# Edits to a nanobody against a DUF503 domain-containing protein

The target is a DUF503 domain-containing protein from Tissierellia bacterium.

Target sequence: MYSLTVKLTLFLPLSQSLKDKRRVRRAVIDRYQKKVLIKEVATQESWQSLTLGFALVSLRESDLYQQLDDLLYDITESGEVELQSRDFELVKL

Starting nanobody (numbered sequentially, not by an antibody scheme): QVQLVESGGGLVQAGGSLRLSCAASGFTFPIDRMRWYRQAPGKEREWVAAISDLIDYTYYADSVKGRFTISRDNAKNTVYLQMNSLKPEDTAVYYCNVRTLDSRGRYSNYWGQGTQVTVSA

The predicted pose of the binder on its target:
């Protein structure tokens, strides 16, 4: 069994307030909450940064990279959210 | 207009090697993900390998891990699949898939027409 622990730092180029950020955060989290539990884990005070943490689990290592890659594609496809950094760690249990 | 041209397929004996190429042209925006897929007769298309700028990683299906290597030459806008230790079960049409922006400013996936790989016993 493999797990992938992920931290994403996202930039919100159109955000002008914490209210704008909360709207974007809600939209991202609501889109994926049926597939994975996503939480804001840093940069809560920034109105242009959204730092999200989550974990993925699978029997196959390649499934985790494919799921992460597809999630990042979906989050960034509109251009309203830009990927600033991504950190992840694979653990075999 | 994005165009993808696969080449390098052919007939090879089991244990042999082939190098597939996917030349990409006509894209206006950066390509951030390239994948290889294959489809054997009567089977569903299956993913084989990926190189992704989004996760800064290369990854492979278990069935080809250790035998196939994906790579990219940015100067030529070309992605390669080096296939070593080929087996009859690797026989399929191999497709290149890339992601880039469409005319509406949305990311879209584009597919090549495929190149046949046949591995004889």
């Amino acid at each position: 069994m493999y797990s992938l622990t992920v931290k994403l730092t996202l930039f919100l180029p159109l955000s002008q307030s914490l209210k704008d950020k909360r709207r974007v955060r809600r939209a991202v989290i609501d889109r994926y909450q049926k597939k994975v539990l996503i939480k804001e884990v840093a940069t809560q005070e920034s109105w242009q940064s959204l730092t999200l943490g989550f974990a993925l689990v699978s029997l196959r290592e390649s499934d985790l990279y494919q799921q992460l890659d597809d999630l990042l594609y979906d989050i960034t496809e509109s251009g309203e959210v830009e990927l600033q950094s991504r950190d992840f760690e694979l653990v075999k249990l | 207009q994005v165009q993808l041209v696969e080449s390098g397929g052919g007939l090879v004996q089991a244990g042999g090697s082939l190098r597939l190429s996917c030349a990409a042209s006509g894209f206006t925006f950066p390509i951030d993900r390239m994948r290889w897929y294959r489809q054997a007769p009567g089977k569903e298309r299956e993913w084989v390998a990926a190189i992704s700028d989004l996760i800064d990683y290369t990854y492979y299906a278990d069935s080809v891990k250790g035998r196939f290597t994906i790579s990219r030459d940015n100067a030529k806008n070309t992605v390669y699949l080096q296939m070593n230790s080929l087996k009859p079960e690797d026989t399929a049409v191999y497709y290149c898939n890339v992601r880039t922006l469409d005319s509406r400013g949305r990311y879209s996936n584009y597919w090549g027409q495929g190149t046949q790989v046949t591995v004889s016993a």

All structures and outcomes described here are computational predictions, and none has been tested experimentally.

(1) The first candidate makes three edits to the starting nanobody, the initial template: Ile55Leu and Tyr59Trp in CDR2, and Arg99Leu in CDR3. Ile55 rests against target Tyr65, Leu68 and Asp69. Tyr59 lies on target Tyr65 and Gln66 and hydrogen-bonds to Asp69, while Arg99 touches target Tyr73. The candidate comes out behind in the prediction. It has no reliable placement on the target, and the loss cannot be assigned to one edit.

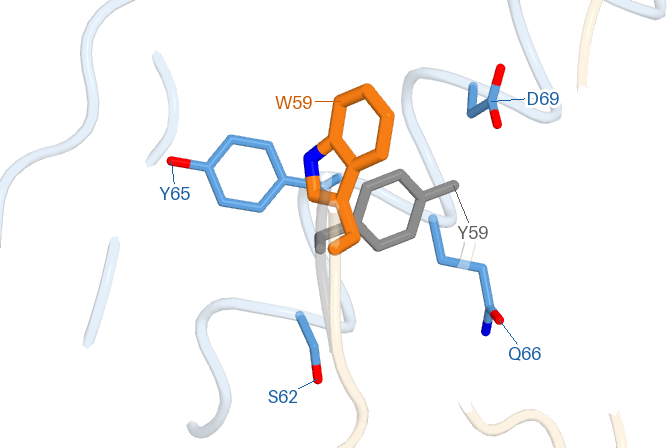
Tyr59Trp overlaid on the template pose near target Ser62, Tyr65, Gln66 and Asp69, with the old side chain gray, the new one orange and the target blue. Dashes in these pictures mark polar contacts in a single prediction; the text counts only contacts that most of the models share.

(2) Ile55Leu is paired with Asp32Thr in CDR1. Ile55 contacts a target helix, whereas Asp32 has no consistent partner. Computed binding goes down. The modelled pose is too uncertain to show why.

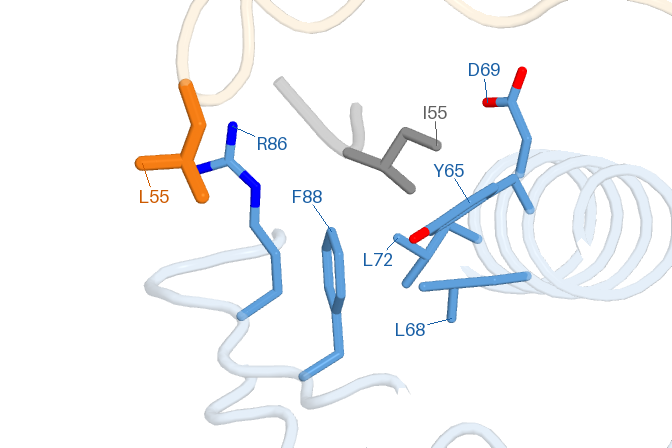
Ile55Leu overlaid on the template pose, with target Tyr65, Leu68 and Asp69.

(3) Ile55Leu now accompanies Tyr107Ile, which replaces a CDR3 ring lying against target Tyr73 and Glu77. This candidate is inferior by the score. Its contacts cannot be defined, though losing the contact between the two tyrosines may contribute.

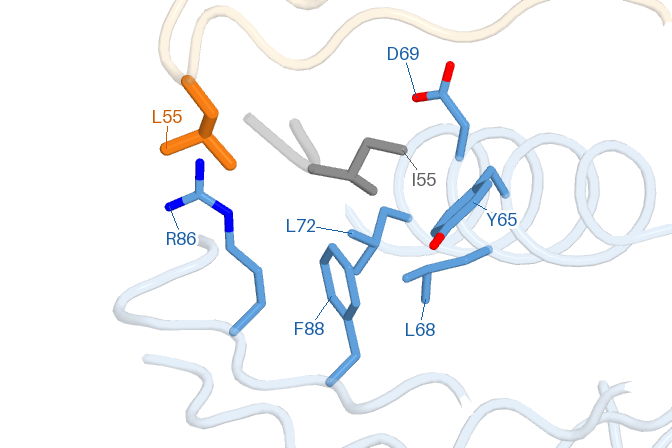
Ile55Leu superimposed on the template, near target Leu68, Leu72 and Phe88.

(4) Ile55Leu is made alone, at the contact with target Tyr65, Leu68 and Asp69. It is predicted to destabilize the complex, and no dependable pose emerges. Leucine keeps the size and hydrophobicity of isoleucine but branches one carbon farther from the backbone, so this template appears sensitive to shape here.

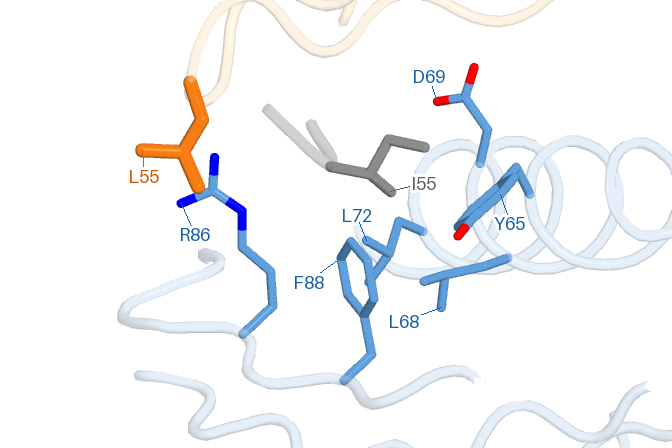
Ile55Leu on the template pose, beside target Tyr65, Leu68, Asp69 and Leu72.

(5) Asp32Thr alone removes a negative charge from a position with no steady hold on the target. The candidate falls behind in the prediction. Its placement is uncertain, and the contacts do not explain the result.

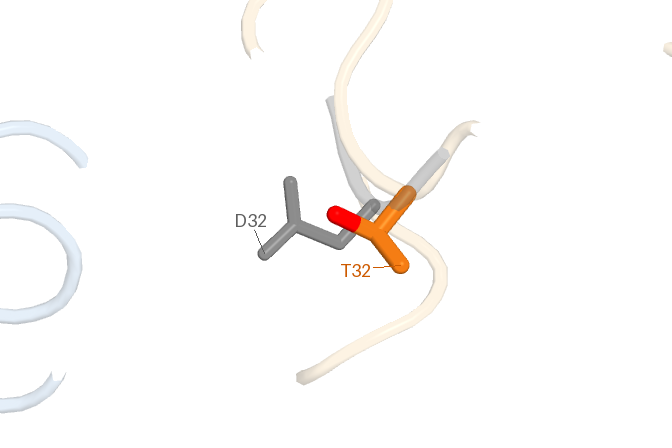
Asp32Thr, with no target residue near enough to be drawn.

(6) Arg33His, Arg99Trp and Ser108Val are combined. Arg33 in CDR1 forms salt bridges with target Asp69 and Asp70, Arg99 leans on target Tyr73, and Ser108 grazes the same tyrosine. Computed binding drops, without a trustworthy pose. Histidine is shorter than arginine and mostly neutral, so lost charge pairing is one possible cause.

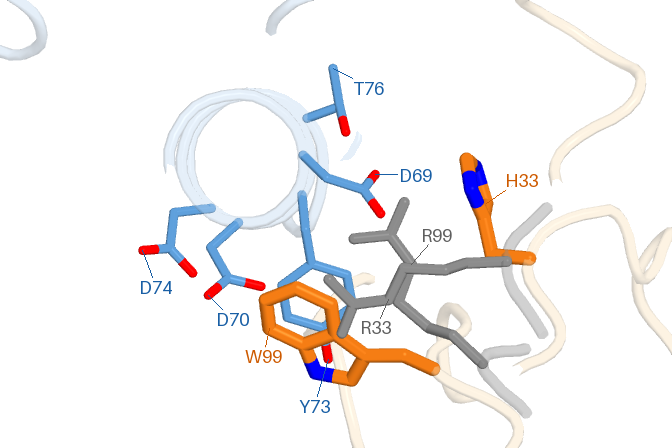
Arg99Trp and Arg33His overlaid on the template pose, with target Asp69, Asp70 and Tyr73.

(7) Tyr107Met puts a flexible chain in place of the ring touching target Tyr73 and Glu77. By the score, the result is inferior. No new contacts can be assigned, but a flat aromatic side chain may suit target Tyr73 better than methionine does.

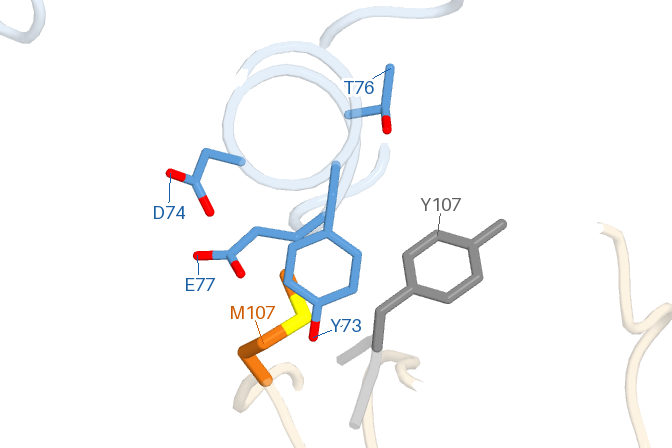
Tyr107Met on the template pose, near target Tyr73, Asp74, Thr76 and Glu77.

(8) Arg33Pro changes only the arginine paired with target Asp69 and Asp70. The edit is predicted to destabilize the complex, leaving the binding geometry unresolved. Proline cannot form salt bridges and also restricts the backbone, and either property could be responsible. The starting nanobody remains the template.

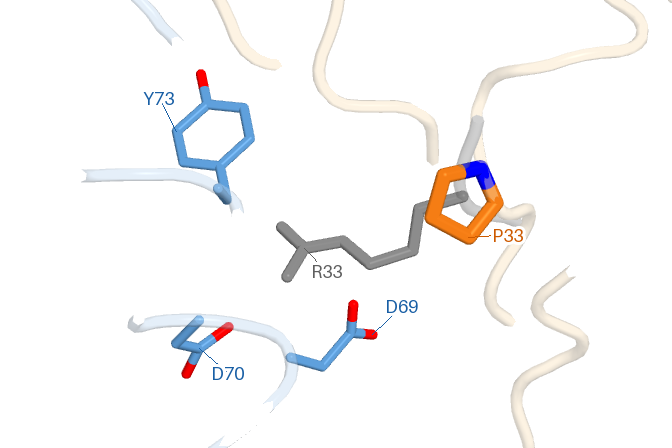
Arg33Pro superimposed on the template, with target Asp69, Asp70 and Tyr73.

(9) Phe29Ser, Asp32Thr and Tyr59Trp are made together. Of the old residues, only Tyr59 steadily engages the target, at Tyr65, Gln66 and Asp69. Computed binding goes up, and this candidate becomes the template. Trp59 gives up the hydrogen bond but spreads across target Ser62, Tyr65, Gln66 and Asp69. Thr32 brushes target Tyr73, and Ser29 has no regular partner. Elsewhere, Arg99 leaves target Tyr73 and Tyr107 leaves target Glu77. The larger indole ring plausibly covers the helix better, but its effect is not isolated. Both Tyr59Trp and Asp32Thr also occur in inferior candidates, which points to the combination or to Phe29Ser.

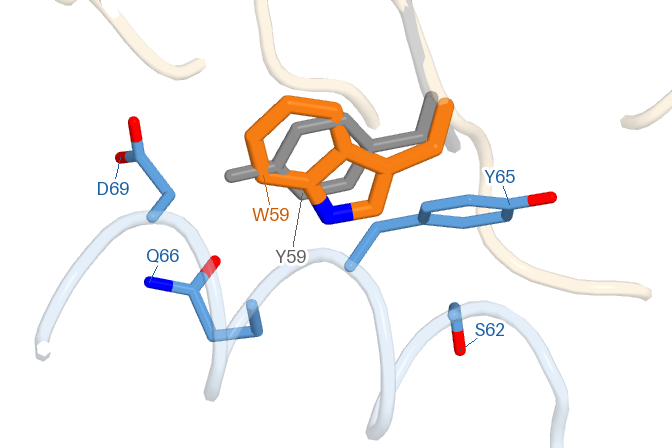
Tyr59Trp with target Ser62, Tyr65, Gln66 and Asp69.

(10) The new template receives Ile55Met, Asp56Thr and Tyr107Pro. Ile55 now reaches target Phe88 as well as the helix, Asp56 skims target Arg86, and Tyr107 rests on target Tyr73. The candidate comes out far behind in the prediction, with no credible pose. Proline removes an aromatic contact and may distort CDR3, although the CDR2 edits could matter as much.

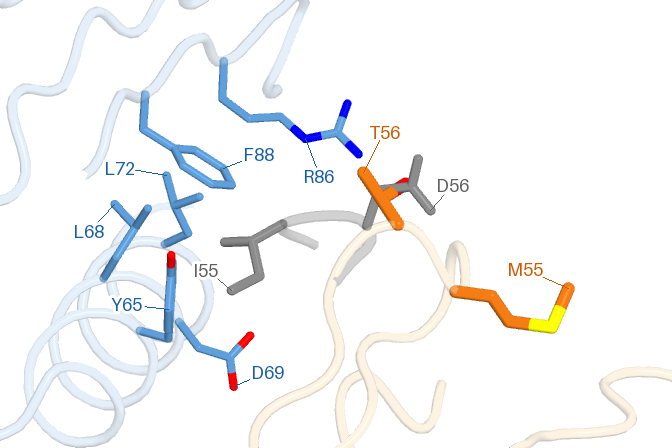
Ile55Met and Asp56Thr overlaid on the template pose, near target Tyr65, Arg86 and Phe88.

(11) Ser52Arg, Asp56Gln and Tyr57Phe all fall in CDR2. Ser52 hydrogen-bonds to target Asp69, and Asp56 lightly touches target Arg86. Tyr57 lies against target Tyr65 and Phe88, with a hydrogen bond to the former. Computed binding falls sharply, and the contacts become indeterminate. Arginine may be too bulky for the serine's place despite its complementary charge, and phenylalanine lacks tyrosine's hydrogen-bonding hydroxyl.

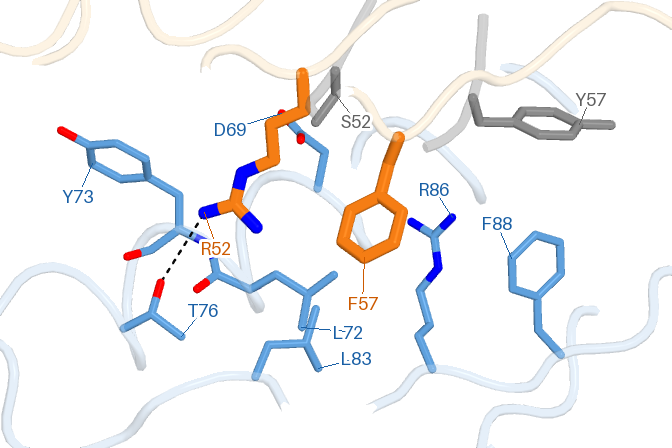
Ser52Arg and Tyr57Phe with target Asp69, Leu72, Tyr73, Arg86 and Phe88.

(12) Ile55Leu is applied alone to the current template, where Ile55 meets target Tyr65, Leu68, Asp69 and Phe88. The candidate is markedly inferior by the score and cannot be placed with confidence. As in candidate 4, the surroundings seem to favor the branching of isoleucine.

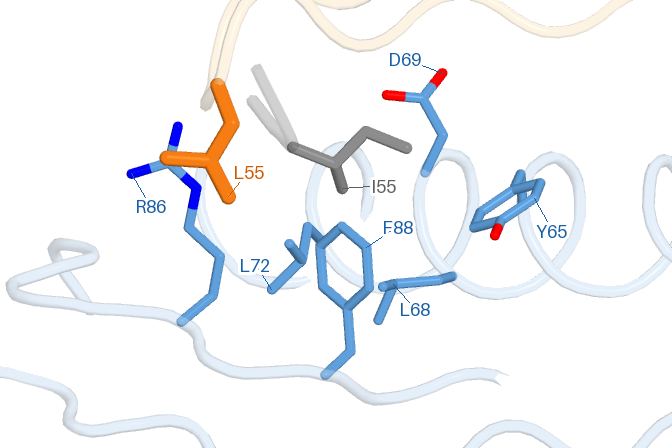
Ile55Leu on the template pose, among target Tyr65, Leu68, Asp69 and Phe88.

(13) This candidate carries Ser52Arg, Leu54Phe and Tyr57Ser. Leu54 sits on target Leu72 and Tyr73 and makes a backbone hydrogen bond with target Arg86. Ser52 bonds to target Asp69, and Tyr57 covers target Tyr65 and Phe88. The edits are predicted to destabilize the complex greatly. With no reliable pose, crowding at positions 52 and 54 and lost aromatic contact at 57 remain conjectures.

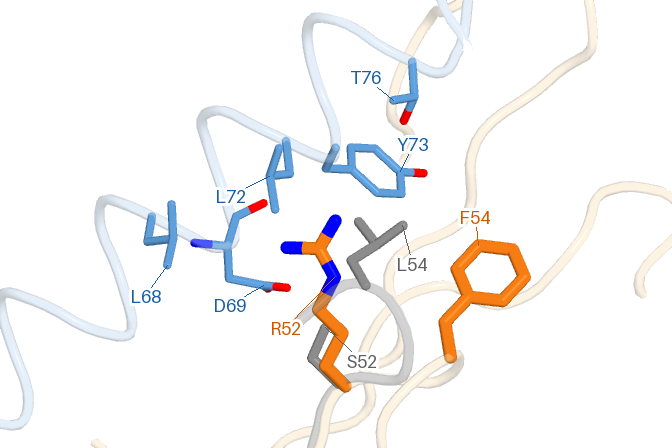
Leu54Phe and Ser52Arg superimposed on the template, with target Asp69, Leu72 and Tyr73.

(14) Leu54Lys, Ile55Tyr and Leu101Ile alter three aliphatic residues. Leu54 and Ile55 occupy the target patch that includes Leu68, Leu72 and Phe88. Leu101 in CDR3 touches target Tyr73, Asp74 and Glu77, with a backbone hydrogen bond to Tyr73. Computed binding goes down steeply, and no clear binding mode is found. A charge and a bulky ring may fit poorly on the largely nonpolar patch.

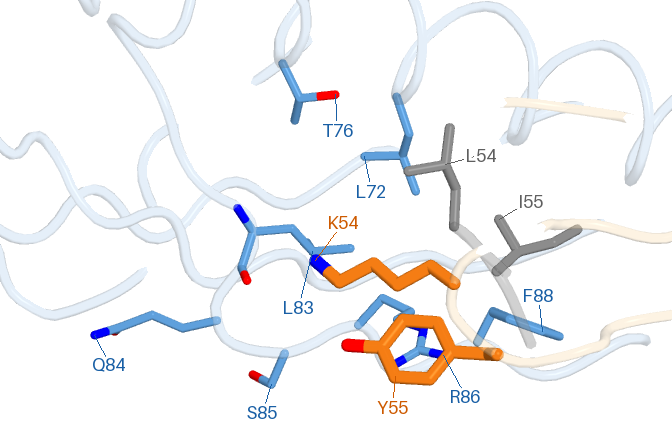
Ile55Tyr and Leu54Lys overlaid on the template pose, near target Leu72, Leu83, Arg86 and Phe88.

(15) Ser52Thr and Asp53Arg change the serine bonded to target Asp69 and its neighbor, which just reaches target Arg86. The prediction puts this candidate far behind, its position on the target unsettled. Threonine retains a hydroxyl, but its added methyl may crowd the site, and Arg53 may be repelled by target Arg86.

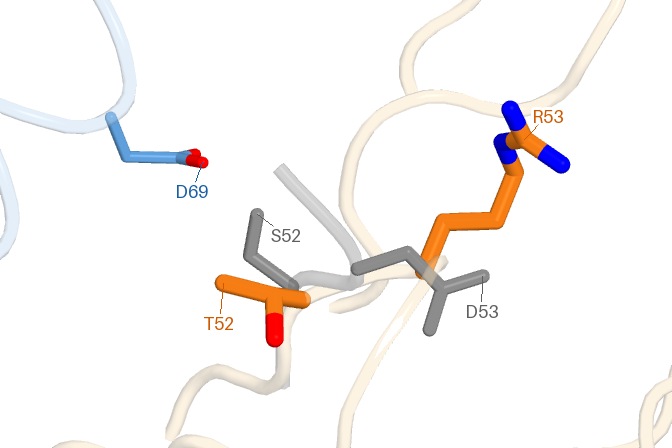
Asp53Arg and Ser52Thr on the template pose, with target Asp69.

(16) Arg35Leu is combined with Tyr57Leu. Arg35 forms a salt bridge with target Asp70, and Tyr57 engages target Tyr65 and Phe88. By the score the pair is far inferior, and it yields no dependable contacts. Every candidate replacing Tyr57 has lost heavily, suggesting that this tyrosine matters, though it is never edited alone.

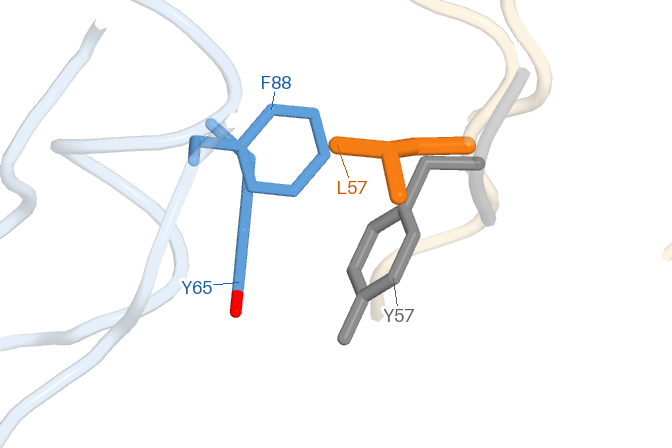
Tyr57Leu superimposed on the template, beside target Tyr65 and Phe88.

(17) Arg35Tyr and Thr58Ala replace the arginine paired with target Asp70 and a threonine without steady target contact. The candidate comes out ahead in the prediction and is adopted as the template. Tyr35 hydrogen-bonds to target Gln66, Ala58 finds no regular partner, and a salt bridge between nanobody Arg99 and target Asp70 is lost. Position 35 evidently need not be charged, and a polar ring may suit the neutral glutamine, although Thr58Ala could contribute indirectly.

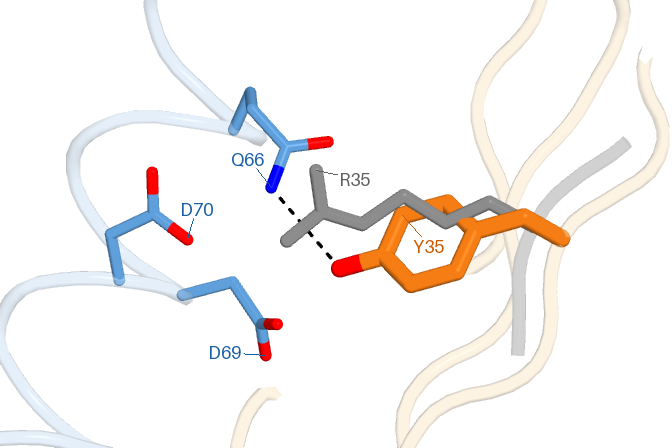
Arg35Tyr with target Gln66, Asp69 and Asp70.

(18) Ile55Leu is made alone in this template, with Ile55 again on target Tyr65, Leu68, Asp69 and Phe88. The edit is predicted to stabilize the complex and is kept. Leu55 retains those partners and adds target Leu72. Nanobody Thr32 and Leu54 gain backbone hydrogen bonds with target Tyr73, and Thr32 settles against that residue. Arg33 stops packing against target Asp69 but keeps the salt bridge. Since the same edit loses in candidates 4 and 12, the changes at 35 and 58 probably allow a seating in which leucine fits.

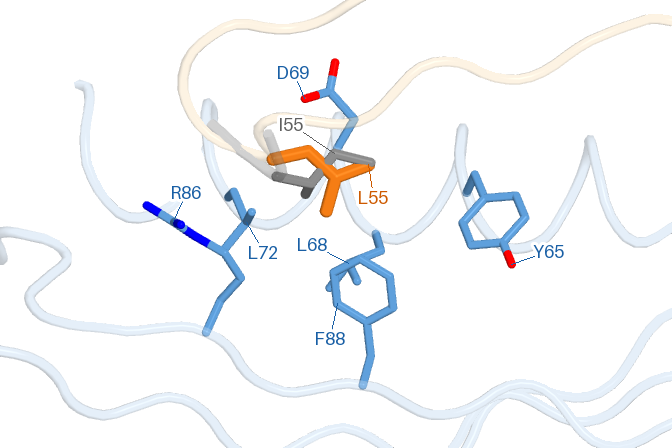
Ile55Leu with target Tyr65, Leu68, Asp69, Leu72 and Phe88.

Candidate 18 is the best design overall, carrying Phe29Ser, Asp32Thr, Arg35Tyr, Ile55Leu, Thr58Ala and Tyr59Trp. It comes out far ahead of the start in the prediction, and its interface is modelled with moderate confidence.

Final sequence: QVQLVESGGGLVQAGGSLRLSCAASGFTSPITRMYWYRQAPGKEREWVAAISDLLDYAWYADSVKGRFTISRDNAKNTVYLQMNSLKPEDTAVYYCNVRTLDSRGRYSNYWGQGTQVTVSA

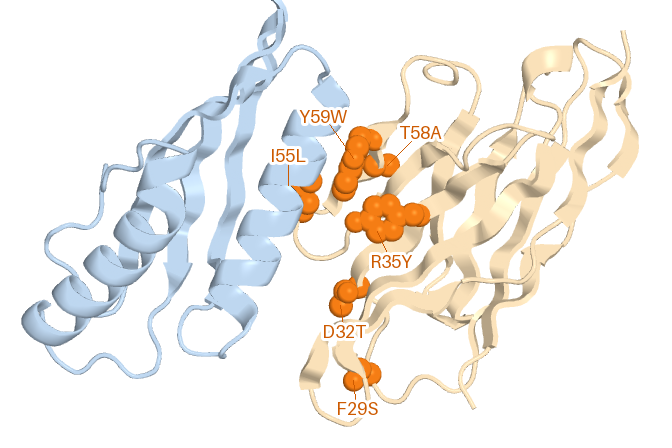
The final complex, with the target pale blue, the nanobody pale orange and side chains that differ from the start as orange spheres.

The predictions favor a binder whose CDR2 covers the target helix from Ser62 to Tyr73 and the adjoining strand residues Leu83 and Phe88. Leucines at binder positions 54 and 55 fill the nonpolar patch around target Leu72, while Tyr57 and Trp59 supply aromatic surface against target Tyr65. Binder Thr32 and Tyr107 meet target Tyr73. The favored polar partners are a small hydroxyl at 52 for target Asp69, arginine at 33 for target Asp69 and Asp70, and tyrosine at 35 for target Gln66. The unedited framework residues Trp47 and Lys65 contact target Ser62 and Glu61, respectively.

The predictions disfavor replacing binder Arg33 or Tyr107. On the weaker evidence of combined edits, they also argue against enlarging Ser52, putting a charge or ring at 54, or giving up Tyr57. The choice at 55 depends on context, with leucine favored over isoleucine only once Tyr35 and Ala58 are present.